# Side-chain choices in a minibinder against a DUF2384 protein

A phenylalanine projects from one of the target's helices, with small alanines just beyond it and a run of arginines farther along. This mix of hydrophobic surface and positive charge marks our site on a DUF2384 domain-containing protein from an unclassified Sphingomonas. The binder has 64 residues and meets the site with two helices and the loop between them.

Target sequence, possibly one domain of the protein: MSNQALLRDFAPAALRAFWRIANRWKINEQQQMLVLGINDWAILQTWRSGDVEYLPNETTIRLSHVFGIFKAINTLLRKPGAADDWLWKSNEAPFLSGQSAMQKMLSGRLGDLEEVRRYLDSELGS

Starting binder: EDEDEDEDEDETEEERERRRKYEKLLKKAKKAAEKLVDGIDNGDNVISDEAFDAIDEFVKFAQQ

Computed backbone of the complex, before any changes:
Amino acid sequence: MSNQALLRDFAPAALRAFWRIANRWKINEQQQMLVLGINDWAILQTWRSGDVEYLPNETTIRLSHVFGIFKAINTLLRKPGAADDWLWKSNEAPFLSGQSAMQKMLSGRLGDLEEVRRYLDSELGS
Amino acid sequence: EDEDEDEDEDETEEERERRRKYEKLLKKAKKAAEKLVDGIDNGDNVISDEAFDAIDEFVKFAQQ
């Protein structure tokens, strides 16, 4: 089994998960680009069609944070819709200072995704 | 030292070990991503700690 085959299999599966999460979170395609760290609409459309061989390293890191955020918030808040609602509500946690977690996640900065992920992991009590 | 017993291997031992670990972690991360997709499609928001750790470990390894 070649490295190319494994890379091709991971990238499409990761993006399929992301499209589902993005739909749950109700973020539009421009917001999806900010989260993925891409600035070319044609790249997004190509990936949404399933035509992807591998992801840029930064996009892979961003996706790991997205999956971690999704896992953490749905573990903390089990009531239907509560996890998704929490991400959009304004929040007085110091690192958010009245913004929502989603506003921070949509900044386009990798470090902001990481901060949200770290906050939620801390809330899990690990 | 152009000549070595393992002429088919231009990599150092460290490079070979890294490549093997990369392949192993990537295979696990792919399976974890597939389980996440299946979970969401089935109305479950559950990703096991083991599955998520596989993705996380791969991504951390790939950064180094």

All structures and binding effects here are computed, and however reasonable they look, none has been measured. Each mutant is made from, and compared with, the best binder so far, called the template. Mutations are always in the binder.

## 1. Y22L

Y22L leaves predicted affinity about level, so the template stays. The tyrosine, on helix 1, only grazes target L7, while leucine rests against target N3. Contacts elsewhere shift in both directions, and the ring seems to contribute little in this template.

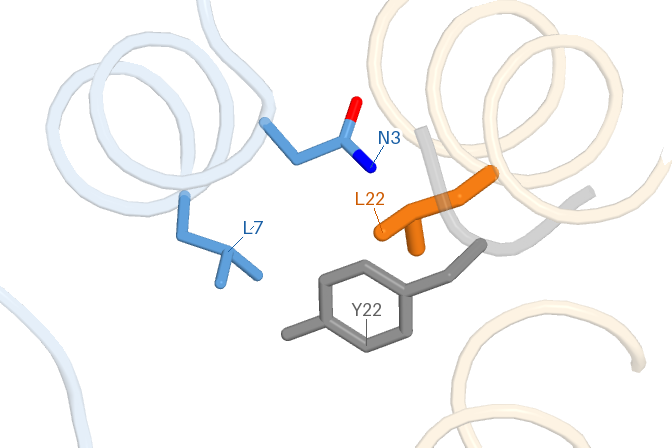
Y22L near target N3 and L7, with the old side chain gray, the new one orange and target residues blue. Each close-up shows one of several predicted models, with close polar atoms joined by dashes; the discussion ignores those that don't recur across predictions.

## 2. D41W and D49E

With D41W and D49E, predicted affinity falls sharply. In the template, D41 on helix 1 forms a salt bridge with target R20, and D49 on helix 2 forms one with target K71. Tryptophan replaces a charge with bulk, whereas glutamate only lengthens an acid. No reliable bound structure emerges, so we cannot apportion the blame.

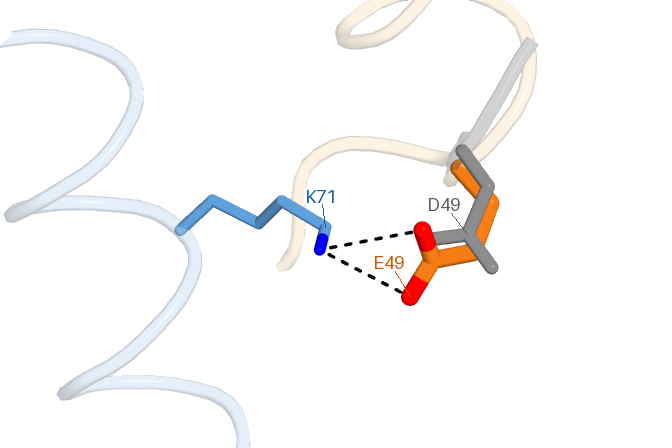
D49E beside target K71.

## 3. A62L and Q63N

The pair A62L and Q63N comes out ahead in the prediction and becomes the template. Near the end of helix 2, alanine hardly reaches target N57, but leucine packs against target L7 and T60. Asparagine keeps glutamine's contact with target I61, and binder D56 gains a hydrogen bond to target S64. The added hydrophobic packing is a plausible cause, though neither mutation is tested alone.

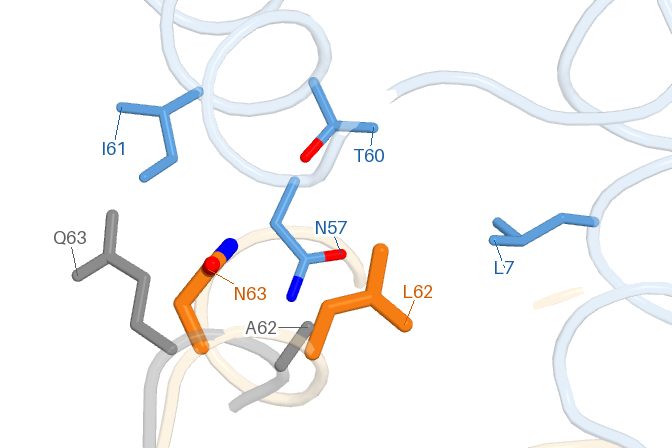
A62L and Q63N with target L7, N57, T60 and I61.

## 4. I40Y

I40Y is strongly disfavored by the calculation. The isoleucine, late in helix 1, nestles among target R20, I21 and F70. With tyrosine, the binder cannot be placed with confidence. This spot probably needs a close hydrophobic fit, which a long ring tipped with a hydroxyl cannot supply.

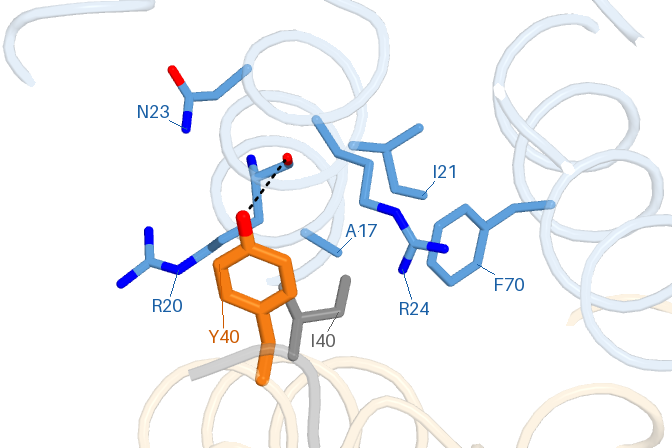
I40Y among target residues including R20, I21 and F70.

## 5. I40H and F52T

Combining I40H with F52T puts the mutant far behind in the prediction. Histidine touches target F70 but gives up R20 and I21. On helix 2, phenylalanine spans target F67, G68, K71 and R117, whereas threonine reaches only K71. Both mutations put polar groups in place of nonpolar packing, and either could be costly.

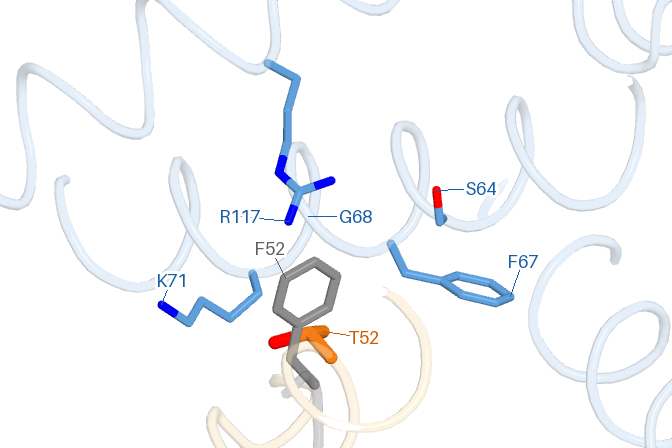
F52T facing target S64, F67, G68, K71 and R117.

## 6. K30M and N63H

Predicted affinity drops steeply with K30M and N63H. Methionine, midway along helix 1, lies against target D9 and F10 as lysine does. Histidine keeps target I61 and adds packing and a hydrogen bond to target N57, the latter through the target's backbone. These contacts do not explain the drop, although removing a positive charge near D9 may contribute.

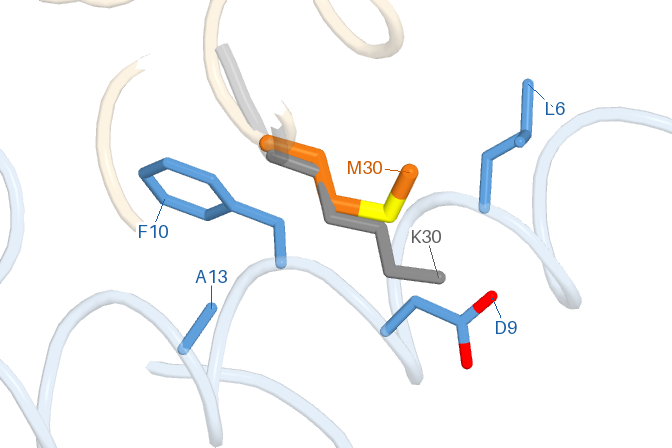
K30M near target L6, D9, F10 and A13.

## 7. A29S and L62K

A29S together with L62K is disfavored by the calculation. Serine still touches target F10, but brings a hydroxyl to a nonpolar contact. Lysine keeps target L7 and trades packing on T60 for a hydrogen bond to N57, while binder D56 loses its bond to target S64. Both positions may prefer hydrocarbon side chains.

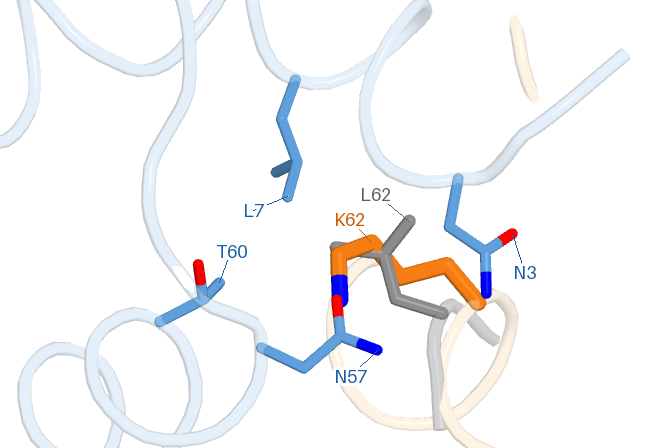
L62K with target N3, L7, N57 and T60.

## 8. Y22W and K30E

The mutant carrying Y22W and K30E comes out behind in the prediction. Tryptophan settles on target N3, which tyrosine merely brushes. Glutamate preserves lysine's packing on target D9 and F10, but places an acid next to an acid. Repulsion is a reasonable guess, though the tryptophan could share responsibility.

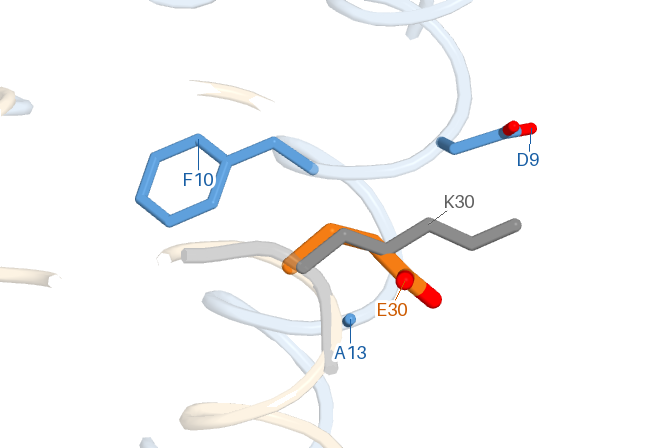
K30E next to target D9, F10 and A13.

## 9. N63E

N63E lowers predicted affinity. Both side chains pack on target I61, so the direct contact explains little. Elsewhere, binder I55 gains contact with target S64, and binder D56 loses its hydrogen bond to it. A charge may be less welcome than a neutral amide beside the hydrophobic I61.

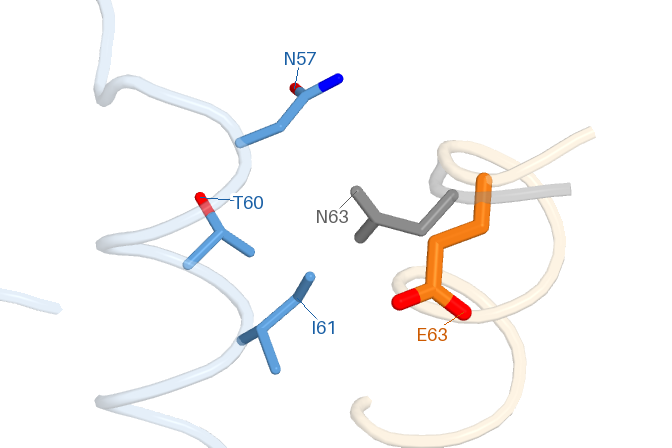
N63E near target N57, T60 and I61.

## 10. A33K and L36V

A33K paired with L36V is heavily disfavored by the calculation, which finds no dependable binding geometry. In the template, A33 sits against target A13, and L36 reaches target A17, F67 and F70. Lysine may crowd the close approach of the helices, while valine shortens a hydrophobic contact and favors helix less than leucine does.

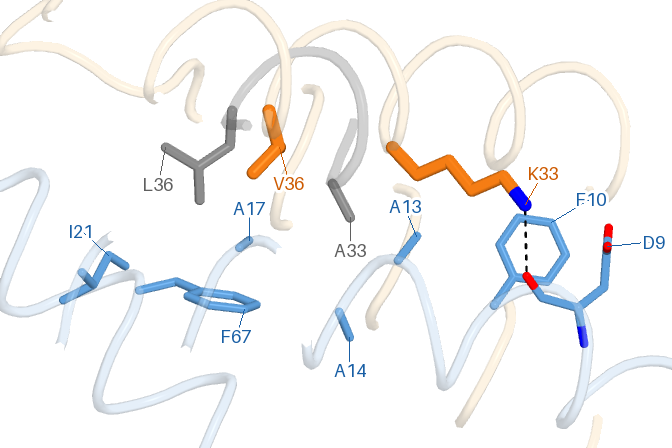
A33K and L36V opposite target residues including F10, A13, A17 and F67.

## 11. K30R and I40T

Under K30R and I40T, predicted affinity falls a long way. Arginine retains target D9 but loses F10. Threonine retains target R20 but loses I21 and F70, and binder L36 also parts from F70. Since I40Y fares badly by itself, the smaller, polar threonine is a natural suspect, without clearing the arginine.

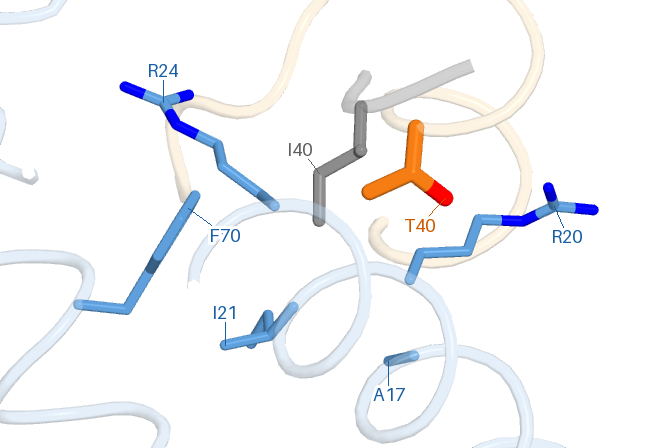
I40T with target A17, R20, I21, R24 and F70.

## 12. D6E and N45D

Predicted affinity rises with D6E and N45D, and both are carried forward. Binder position 6, in the acidic opening loop, has no lasting target contact in either form. Between the helices, N45 hydrogen-bonds to target R24 and N74. Aspartate instead forms a salt bridge with R24 and packs on target F70 and N74. Adding a complementary charge with almost no change in shape is the likelier source of the gain.

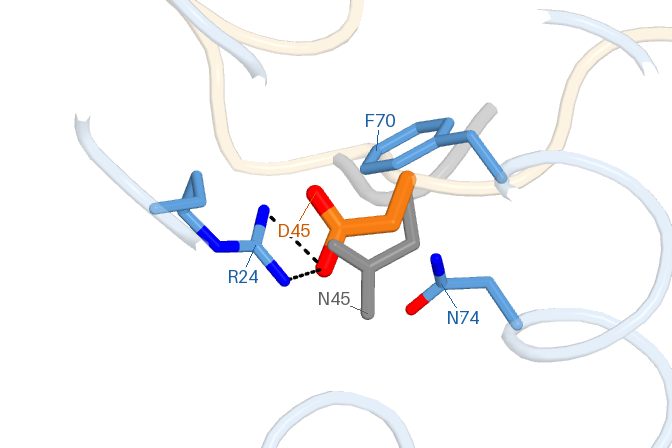
N45D beside target R24, F70 and N74.

## 13. D49G

D49G comes out behind in the prediction. The salt bridge to target K71 disappears, leaving glycine scarcely in contact. Binder I47 also loses K71, and binder F52 loses target G68. The missing charge pair probably matters, and glycine may loosen helix 2 as well.

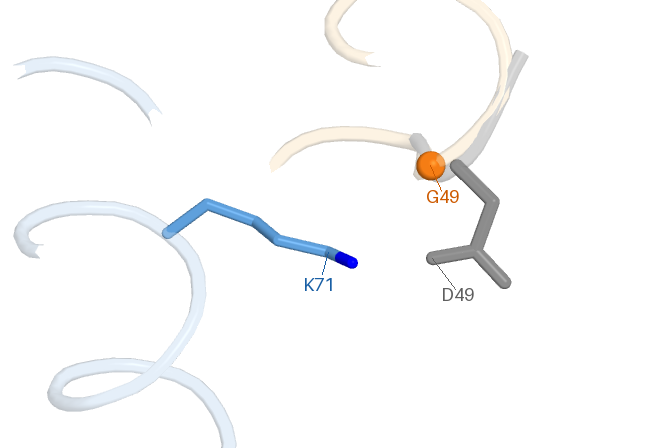
D49G and target K71.

## 14. E34W

The calculation disfavors E34W. Glutamate, on helix 1, only skims target A13 and R16. Tryptophan packs on A13, but binder L26 loses target F10. One modest new contact apparently does not repay that loss and the removal of an acid near an arginine.

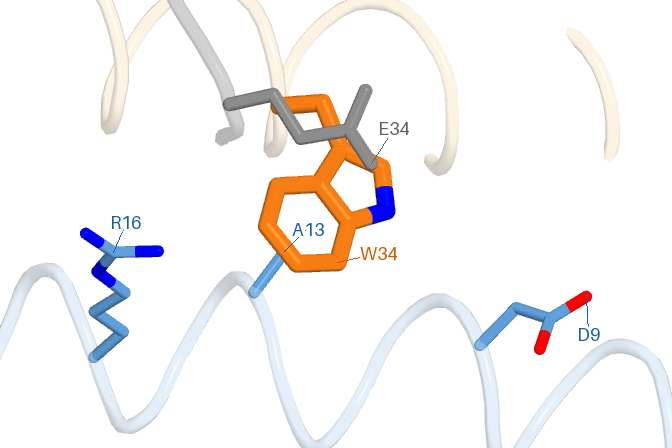
E34W near target D9, A13 and R16.

## 15. L26R

L26R raises predicted affinity and joins the template. Leucine, on helix 1, packs on target L6 and F10. Arginine instead forms a salt bridge with target D9 and lies along target R8, despite their like charges. Binder E23 now pairs with R8, binder K30 pairs with D9, and binder A33 touches F10. This network of charges seems to outweigh both the repulsion and the lost leucine packing.

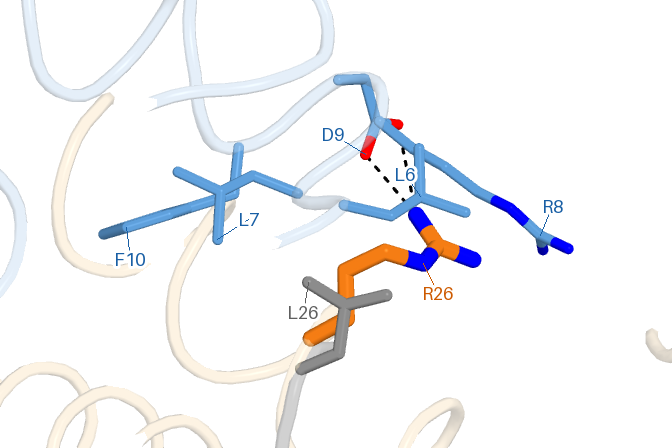
L26R with target L6, L7, R8, D9 and F10.

## 16. E34D and F52V

E34D with F52V makes no appreciable difference to predicted affinity, and the template is kept. E34 now has a salt bridge to target R16, which aspartate preserves. Valine holds target K71 but gives up F67, G68 and R117. The contacts do not explain why this costs so little, but an aromatic ring at binder position 52 appears dispensable here.

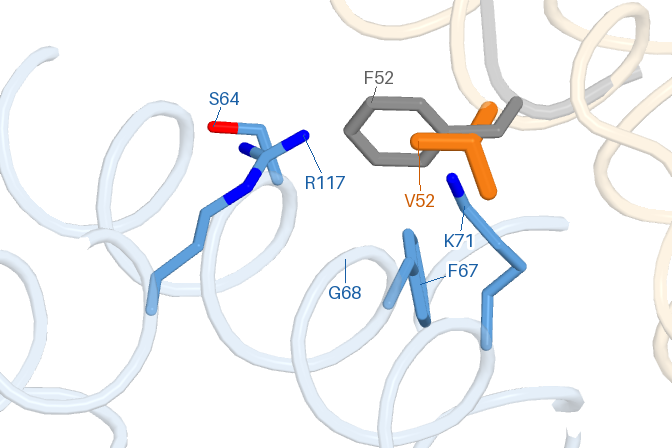
F52V facing target S64, F67, G68, K71 and R117.

## 17. E5S and K30E

Predicted affinity declines with E5S and K30E. Binder position 5 has no persistent target contact either way. Glutamate at 30 turns the salt bridge with target D9 into a meeting of like charges and loses target F10. Binder E23 and R26 also let go of target R8. The charge reversal is the probable cause, consistent with mutant 8.

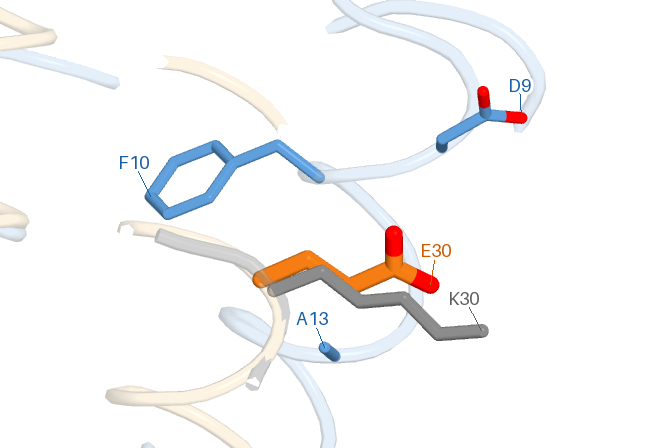
K30E opposite target D9, F10 and A13.

## 18. Y22L and E34D

Y22L plus E34D comes out behind in the prediction. In this template, tyrosine packs on target L6 and hydrogen-bonds to its backbone, and leucine keeps only the packing. Aspartate maintains the bridge to target R16, but binder K30 loses its bridge to target D9. Each mutation appeared earlier in a mutant that held level, so their effects seem to depend on the surrounding residues.

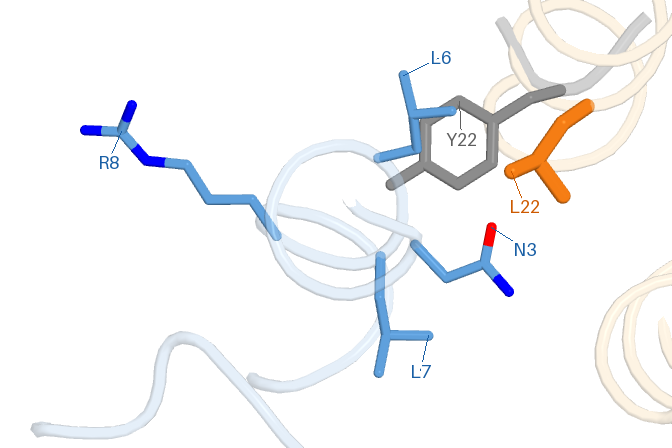
Y22L near target N3, L6, L7 and R8.

## What this target wants

The best design is mutant 15, which carries D6E, L26R, N45D, A62L and Q63N. It comes out far ahead of the starting binder in the prediction, with a confidently modelled interface.

Final binder: EDEDEEEDEDETEEERERRRKYEKLRKKAKKAAEKLVDGIDNGDDVISDEAFDAIDEFVKFLNQ

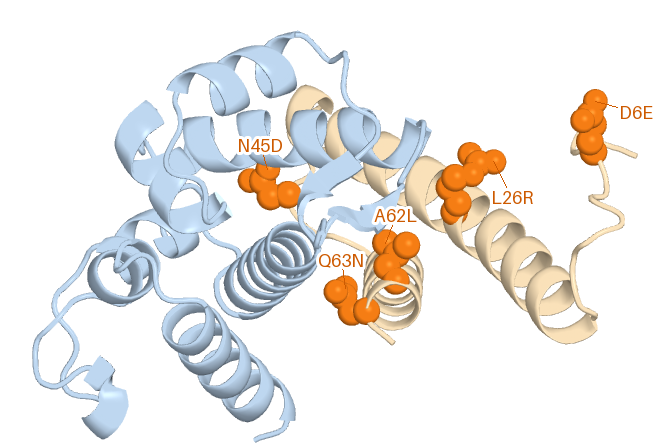
The final complex, with the target pale blue, the binder pale orange and side chains that differ from the start as orange spheres.

The predictions favor a nonpolar center. Binder A29 and A33 fit closely against target F10, while L36, V37 and I40 cover the surface around target A17, R20, F67 and F70. On helix 2, I55, F58, V59 and L62 extend the packing, with a small neutral amide at 63. Position 52 accepts valine as well as phenylalanine, at least alongside E34D.

Around that center, they favor matched charges. Binder acids at 23, 34, 41, 45 and 49 meet target R8, R16, R20, R24 and K71, respectively, while binder R26 and K30 meet target D9. Binder Y22 adds a hydrogen bond to the target's backbone.

The clearest things to avoid, according to single mutations, are tyrosine at binder position 40, tryptophan at 34, glycine at 49 and glutamate at 63. Paired mutations also caution against polar residues at 40, an acid at 30, and lysine at 33 combined with a shorter side chain at 36.